Student: How does an antibody grip a surface where acidic side chains sit among greasy ones?

Tutor: That is the problem posed by this helix-and-loop site on an acyl carrier protein from Bacteroidales. Carboxylates need water or polar partners, while methionines and leucines favor burial. Every structure and binding effect we discuss is computed, not measured.

Student: Here is the target: MTNIEKYNQIFAETLNLGLDEVKDAKFKETPLWDSVGHMTLVAALEDAFDVLLEAEDLMAIRSYQGGIDILSKNYEIEF

And the starting antibody Fv: VH: QVQLQQSGPDVVRPGVSVKISCKGSGYSYTIKEMHWVKQSHAKSLEWIGVIDLEDGKTKYNQKFKGKAAITVDKSSSTAYLELARLTSEDSAIYYCASRTKHSALGYWGQGTSVTVSS VL: DIVLTQSPATLSVTPGDSVSLSCRASQTIDLLLHWYQQKSHESPRLLIKYAFMSISGIPSRFSGSGSGTDFTLSINSVETEDFGMYFCQQRFGLPLTFGAGTKLELK

Structure prediction before any mutation:
């Protein structure tokens, strides 16, 4: 799977969204993206991309695009 | 499955240095970093530091700066912990540990006992 | 440094009992807490990551809960192989720190 496909799948599964809905996901606006959902999402991203997010970065992921931005800028993941 | 194999126990006199090795093996996962953890006789666990196995960069617990040096030999996939100028307070079991793909310390070496005796 | 305080220091139980082990952080660490088991003469073993997440190969009787500063490891129906030390560990900040542990022992 490509990196963007992995990313989309993780968002879809964790937040119970269709793949066409993931791009609009936002922390505490998307129903399942509460604090527990957030940690589940982050843990899945860490596992899939073999990275360990700093606490600062982990807390800064607040949207679908925000996660892409942080992973690409700070962890060298290419989407 | 990943295994971390540490060097055997050391009994040493005060004032000398000791170097502990930790070699990773396993066919399905590449270890990216190695942590070192001290367990004293009170069973407390103290994080010493971590080394990135690719670029050799380290982060240390401030408490262990000047006492501990963490290095890696990329050719042998072996990390090392060197403890300088040992005192009785350094007598402990030293573990290497690595994160799993799941971001927590899921792989642990068997431990290396260091005993400092006069 | 973030201090983790575990209580009780020792928990004496009979197999079949259900127990809860407490870990308190000196500041909020959100959900960035892991639990480890260490049996006598063994290395630590990861039980729970990120406060509540199960680990493959760990019996389902182990569960975790809590967030912020107060965390709990629960063992439903303790088995004889569960006796040993239990440690919490935070990764919110450096240095990584561990609690002093709770000893689970046969009554």
């Amino acid at each position: 799977m490509t990196n963007i496909e992995k990313y989309n799948q993780i968002f879809a599964e964790t937040l119970n969204l269709g793949l066409d809905e993931v791009k609009d996901a936002k922390f505490k606006e998307t129903p399942l993206w509460d604090s527990v959902g957030h940690m589940t999402l982050v843990a899945a991203l860490e596992d899939a991309f073999d990275v360990l997010l700093e606490a600062e970065d982990l807390m800064a992921i607040r949207s679908y695009q925000g996660g892409i931005d942080i992973l690409s800028k700070n962890y060298e993941i290419e989407f | 499955q990943v295994q971390l194999q540490q060097s055997g126990p050391d009994v040493v006199r005060p004032g000398v240095s000791v170097k502990i090795s930790c070699k990773g093996s396993g066919y399905s996962y590449t270890i990216k970093e190695m942590h070192w953890v001290k367990q004293s006789h009170a069973k407390s666990l103290e994080w010493i530091g971590v080394i990135d196995l690719e670029d050799g960069k380290t982060k240390y617990n401030q408490k262990f700066k000047g006492k501990a040096a963490i290095t890696v030999d990329k050719s042998s996939s072996t990390a090392y912990l060197e403890l300088a100028r040992l005192t009785s307070e350094d007598s402990a079991i030293y573990y290497c540990a690595s994160r799993t793909k799941h971001s927590a310390l899921g792989y642990w070496g068997q431990g290396t006992s260091v005993t400092v005796s006069s | 440094d973030i201090v983790l305080t575990q209580s009780p220091a020792t928990l004496s139980v009979t197999p079949g009992d259900s127990v809860s082990l407490s870990c308190r952080a000196s500041q909020t660490i959100d959900l960035l807490l892991h639990w480890y088991q260490q049996k006598s003469h063994e290395s630590p073993r990861l039980l729970i990551k990120y406060a509540f997440m199960s680990i493959s190969g760990i019996p389902s009787r182990f569960s975790g809960s809590g967030s912020g500063t107060d965390f709990t490891l629960s063992i439903n129906s303790v088995e004889t192989e569960d006796f040993g030390m239990y440690f919490c560990q935070q990764r919110f900040g450096l240095p990584l720190t561990f609690g002093a542990g709770t000893k689970l022992e046969l009554k």

Numbering runs sequentially along each chain. H: and L: mark the antibody's heavy and light chains, and unprefixed residues are the target's. What about isoleucine in place of L:Leu32, in CDR-L1?

Tutor: It underperforms in silico. Leucine rests against Met39 and Ala55, whereas isoleucine meets Met59, and the heavy chain's salt bridges rearrange. Branching nearer the backbone may shift the fit.

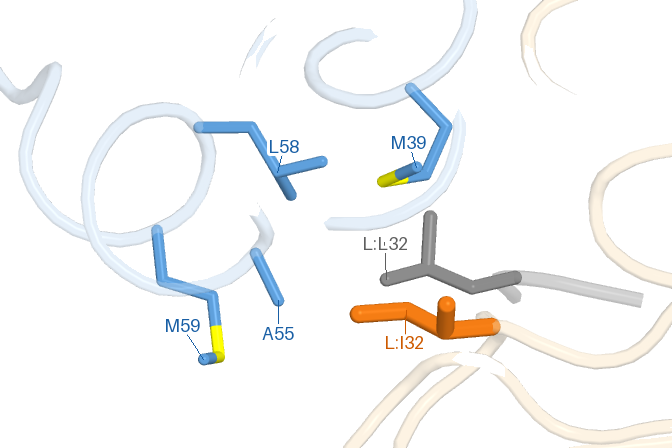
Isoleucine in place of L:Leu32 near Met39, Ala55 and Met59, with the old side chain gray, the new orange and target residues blue. In every panel, a dashed line is a polar contact in that particular model; a bond that most other predictions lack is treated as absent in the text.

Student: And phenylalanine in place of L:Leu31, with aspartate in place of L:Arg91 in CDR-L3?

Tutor: A large predicted loss, with no reliable placement on the target. Leucine covered Met39, while arginine paired with Glu46 and hydrogen-bonded to the Leu53 backbone. Aspartate could repel Glu46, though either change may contribute.

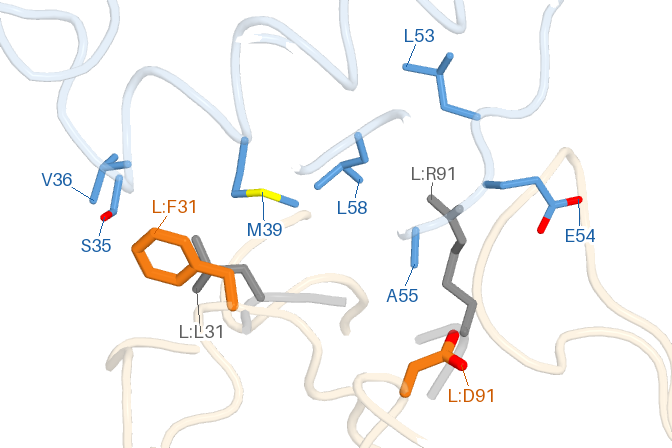
Phenylalanine in place of L:Leu31 and aspartate in place of L:Arg91, with Met39 and Leu53.

Student: Alanine in place of H:Lys32, in CDR-H1?

Tutor: That scores below the running best, still the starting design. Lysine forms a salt bridge with Asp50, which alanine is too short and nonpolar to replace. L:Phe92 also leaves Met59.

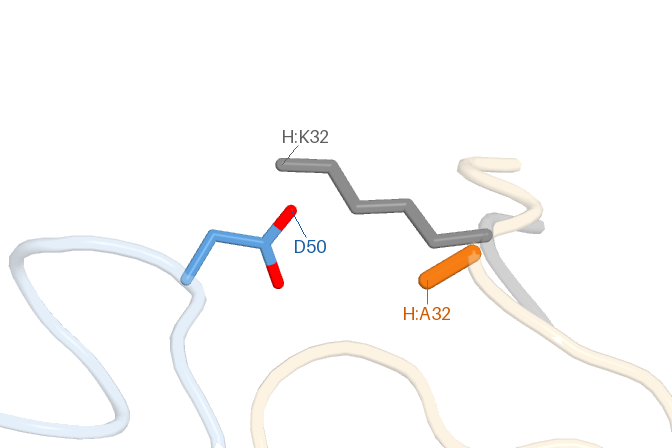
Alanine in place of H:Lys32, with Asp50.

Student: Lysine in place of H:His102 in CDR-H3, plus threonine in place of L:Leu31?

Tutor: The pair comes out behind in the prediction. Histidine hydrogen-bonds to Asp47, but lysine only grazes it, despite the complementary charge. Threonine keeps Met39, while neighboring L:Leu32 loses it.

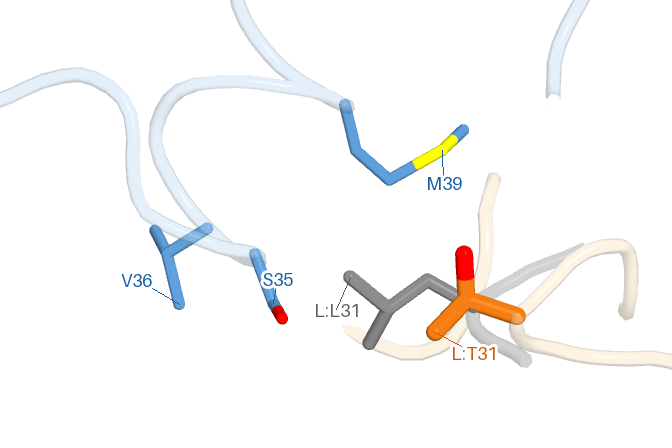
Threonine in place of L:Leu31, near Ser35, Val36 and Met39.

Student: Valine in place of L:Leu32, and glutamine in place of L:Phe52 in CDR-L2?

Tutor: This is predicted to bind far worse, and no dependable complex emerges. Both original residues lie against Met39, so shortening one and making the other polar plausibly weakens that hydrophobic cover.

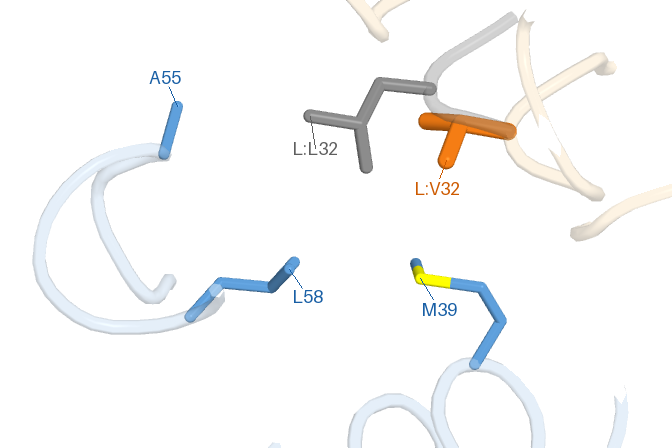
Valine in place of L:Leu32, near Met39, Ala55 and Leu58.

Student: What does methionine in place of L:Leu31 do?

Tutor: It outperforms the start in silico and becomes the running best. Methionine keeps Met39 and also reaches Ser35, probably because its longer, unbranched chain can follow the helix surface. The gain comes despite H:Lys59 losing its salt bridge to Glu54.

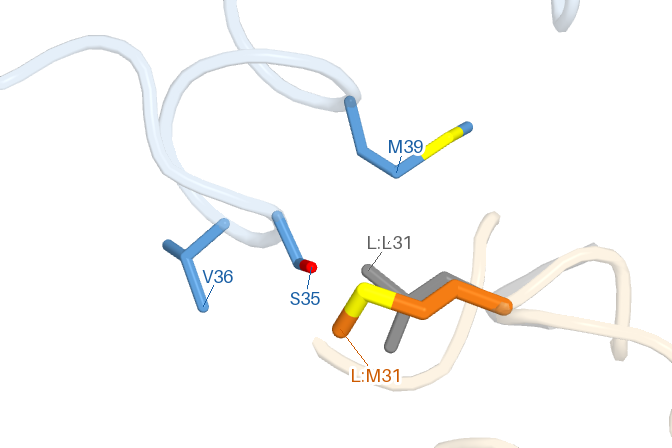
Methionine in place of L:Leu31, near Ser35 and Met39.

Student: Tryptophan in place of both H:Ser103 and L:Tyr50?

Tutor: They score far below the running best, with no trustworthy binding arrangement. Serine only brushes Glu46 and Leu52, but tyrosine nestles against Met39, Ala43 and Leu58 and hydrogen-bonds to Glu46. The bulky indoles may crowd this spot, and tyrosine's hydroxyl is gone.

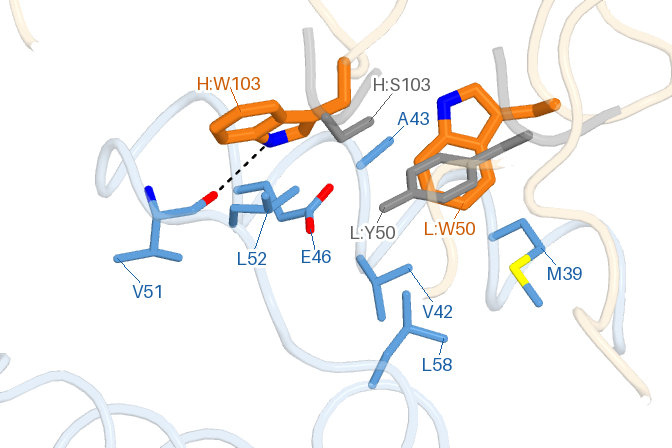
Tryptophan in place of L:Tyr50 and H:Ser103, around Met39, Ala43, Glu46 and Leu52.

Student: Glycine in place of H:Ser103, with lysine in place of L:Met53?

Tutor: The predicted loss is large. Methionine spans Met39, Thr40 and Ala43, while lysine keeps only Ala43, and glycine loses serine's light touch on Glu46. Charge may suit that uncharged stretch poorly, or glycine may loosen CDR-H3.

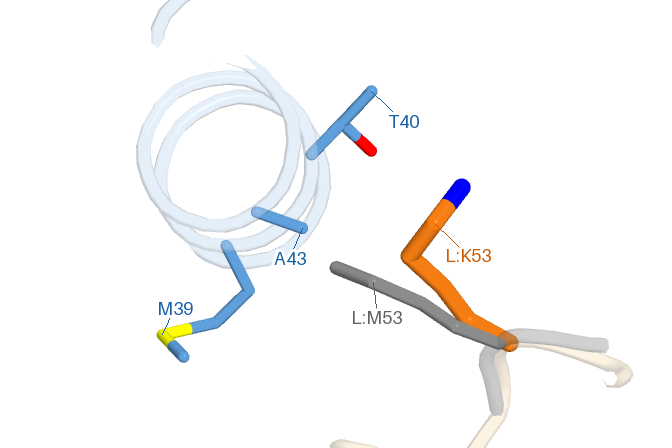
Lysine in place of L:Met53, beside Met39, Thr40 and Ala43.

Student: Methionine in place of L:Phe52, and isoleucine in place of L:Met53?

Tutor: Together they underperform in silico. The new methionine retains Val36 and Met39, though without a flat ring, and isoleucine merely skims Met39, Thr40 and Ala43. Their separate effects are unknown.

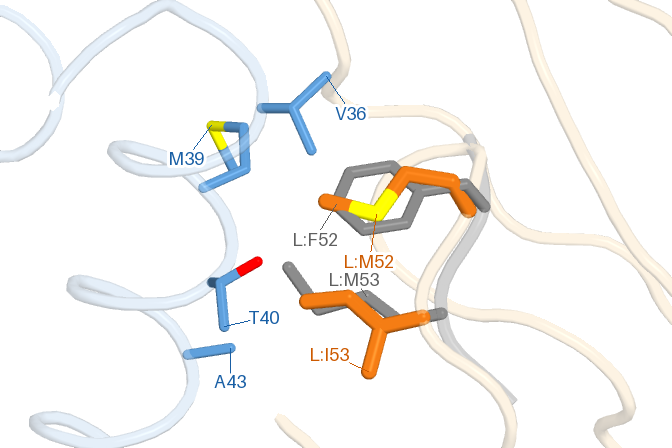
Methionine in place of L:Phe52 and isoleucine in place of L:Met53, along Val36, Met39, Thr40 and Ala43.

Student: Leucine in place of L:Phe52, alone?

Tutor: It comes out far behind in the prediction, which no longer settles on a complex. Leucine is hydrophobic too, so phenylalanine's broad ring probably matters for covering Val36 and Met39.

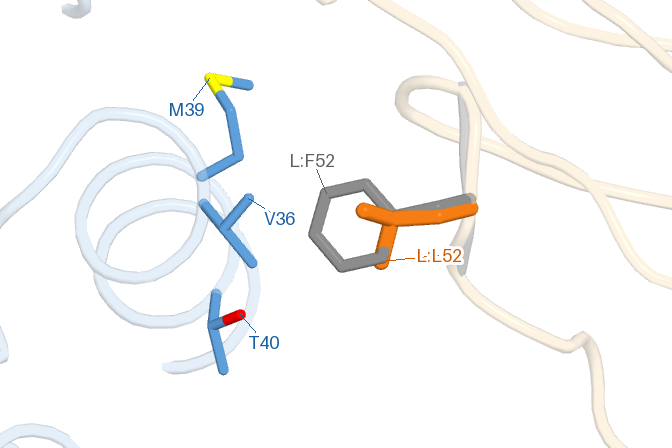
Leucine in place of L:Phe52, near Val36 and Met39.

Student: Phenylalanine in place of L:Met31, with tyrosine in place of L:Arg91?

Tutor: That design is predicted to bind much worse. Phenylalanine preserves the Ser35 and Met39 contacts, but tyrosine loses arginine's bonds to Glu46 and the Leu53 backbone. L:Lys49 also releases Asp47. Losing arginine looks the likelier cause, though it is not isolated.

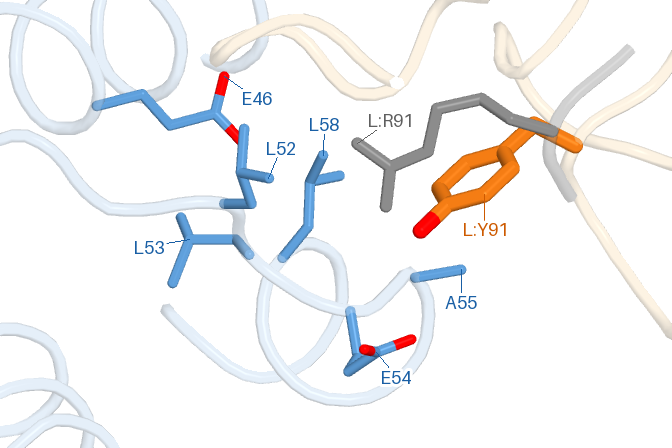
Tyrosine in place of L:Arg91, near Glu46, Leu53, Glu54 and Ala55.

Student: Lysine in place of L:Tyr50, and threonine in place of L:Arg91?

Tutor: A large predicted loss follows, and the antibody's position becomes uncertain. Both original residues bond to Glu46. Lysine offers charge but lacks tyrosine's ring, and threonine probably cannot reach as far as arginine.

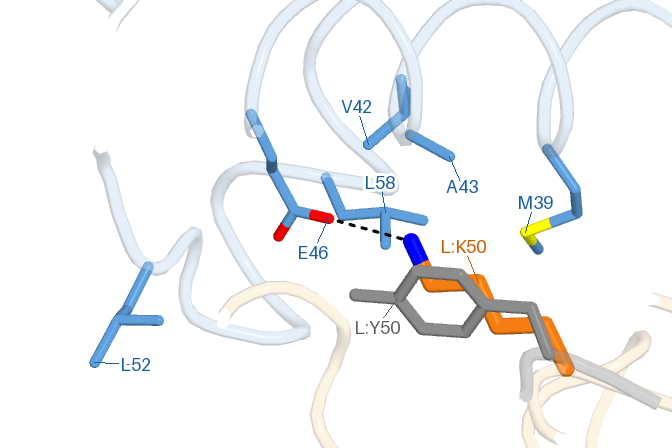
Lysine in place of L:Tyr50, among Met39, Ala43, Glu46 and Leu58.

Student: Asparagine in place of L:Asp30, in CDR-L1?

Tutor: It scores about level with the running best and is not kept. Either residue just grazes Met59, so charge here seems to matter little. The H:Lys59 bridge to Glu54 returns without evident benefit.

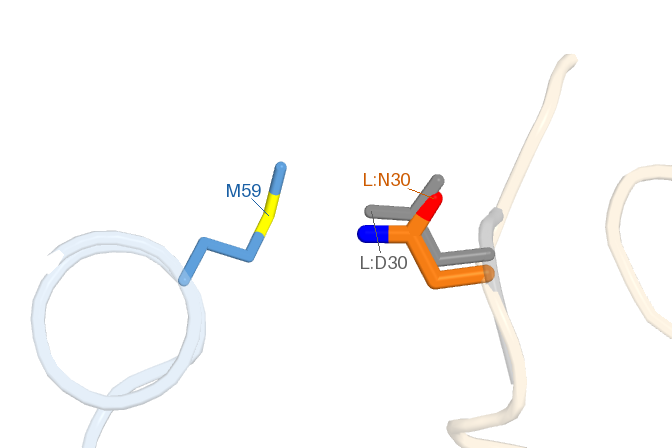
Asparagine in place of L:Asp30, beside Met59.

Student: Leucine in place of H:Thr100, with isoleucine in place of L:Met53?

Tutor: The pair comes out ahead in the prediction, and both changes join the running best. The contacts do not explain why: leucine, like threonine, hardly reaches Asp50, isoleucine sits more loosely than methionine on Met39, Thr40 and Ala43, and L:Phe92 leaves Met59.

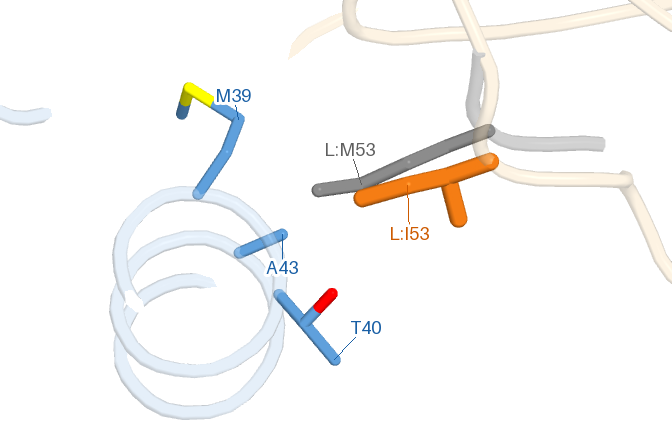
Isoleucine in place of L:Met53, beside Met39, Thr40 and Ala43.

Student: Leucine in place of H:Ala104, plus glutamate in place of L:Asp30?

Tutor: That is a predicted gain, and both are carried forward. Leucine reaches Leu52, where alanine had no stable contact, and the longer glutamate settles against Met59. H:His102 closes on Asp47 and L:Phe92 regains Met59. This packing may outweigh the lost salt bridges from L:Lys49 to Asp47 and L:Arg91 to Glu46, and H:Ser103's lost hydrogen bond.

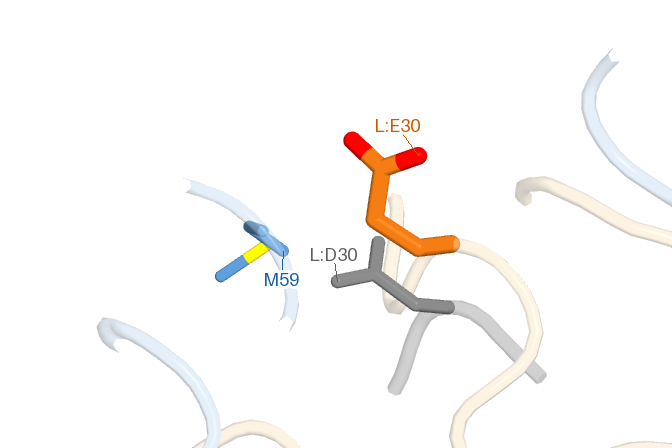
Glutamate in place of L:Asp30, beside Met59.

Student: And isoleucine in place of L:Leu32 on this background?

Tutor: The prediction is essentially unchanged, so leucine stays. Both residues now contact Ala55 and Leu58. In the first round this change altered partners, which suggests its effect depends on its surroundings.

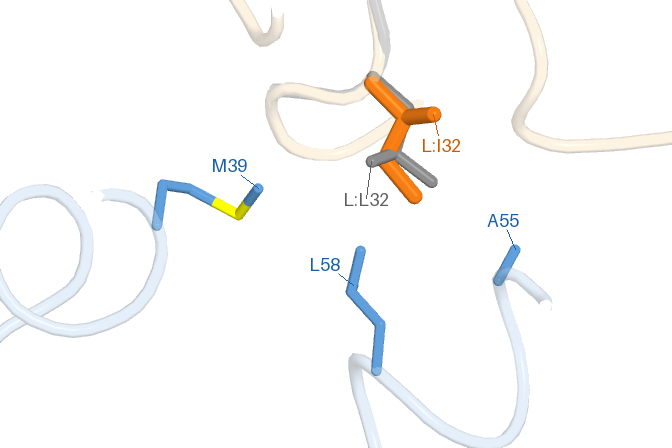
Isoleucine in place of L:Leu32, near Ala55 and Leu58.

Student: Which design is best overall?

Tutor: The one carrying H:Leu100, H:Leu104, L:Glu30, L:Met31 and L:Ile53, predicted to bind far better than the start, with a confidently modelled interface: VH: QVQLQQSGPDVVRPGVSVKISCKGSGYSYTIKEMHWVKQSHAKSLEWIGVIDLEDGKTKYNQKFKGKAAITVDKSSSTAYLELARLTSEDSAIYYCASRLKHSLLGYWGQGTSVTVSS VL: DIVLTQSPATLSVTPGDSVSLSCRASQTIEMLLHWYQQKSHESPRLLIKYAFISISGIPSRFSGSGSGTDFTLSINSVETEDFGMYFCQQRFGLPLTFGAGTKLELK

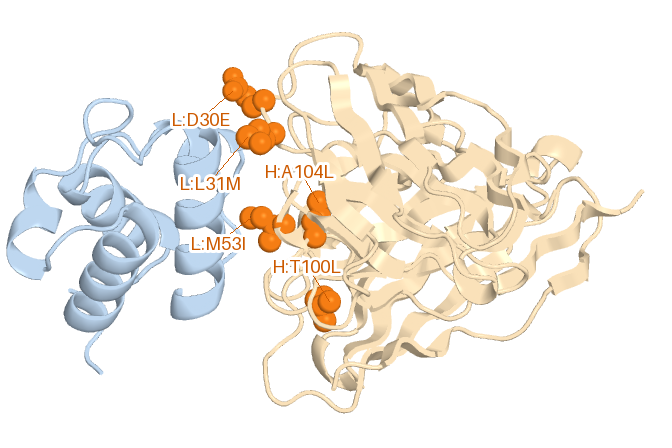
The final complex, with the target pale blue, the binder pale orange and side chains that differ from the start as orange spheres.

Student: So what does this target want from a binder?

Tutor: The predictions favor close hydrophobic packing with well-placed hydrogen bonds. Around Met39, they favor flexible L:Met31, the ring of L:Phe52, and L:Tyr50, whose hydroxyl also serves Glu46. Ala55 and Leu58 take leucine or isoleucine at L:32. H:Leu104 and H:Arg99 cover Leu52, L:Phe92 and L:Glu30 flank Met59, and H:His102 lies against Glu46 and Asp47. L:Arg91 supplies a long side chain that hydrogen-bonds to the Leu53 backbone.

The predictions disfavor losing the ring at L:52. Replacing L:Tyr50 or L:Arg91, or putting lysine at L:53 or H:102, also looks risky, though the evidence comes from paired changes. Removing H:Lys32 carries a predicted cost early on, yet the final interface has no steady salt bridge, so the models favor fitting this acidic surface over simply adding positive charge.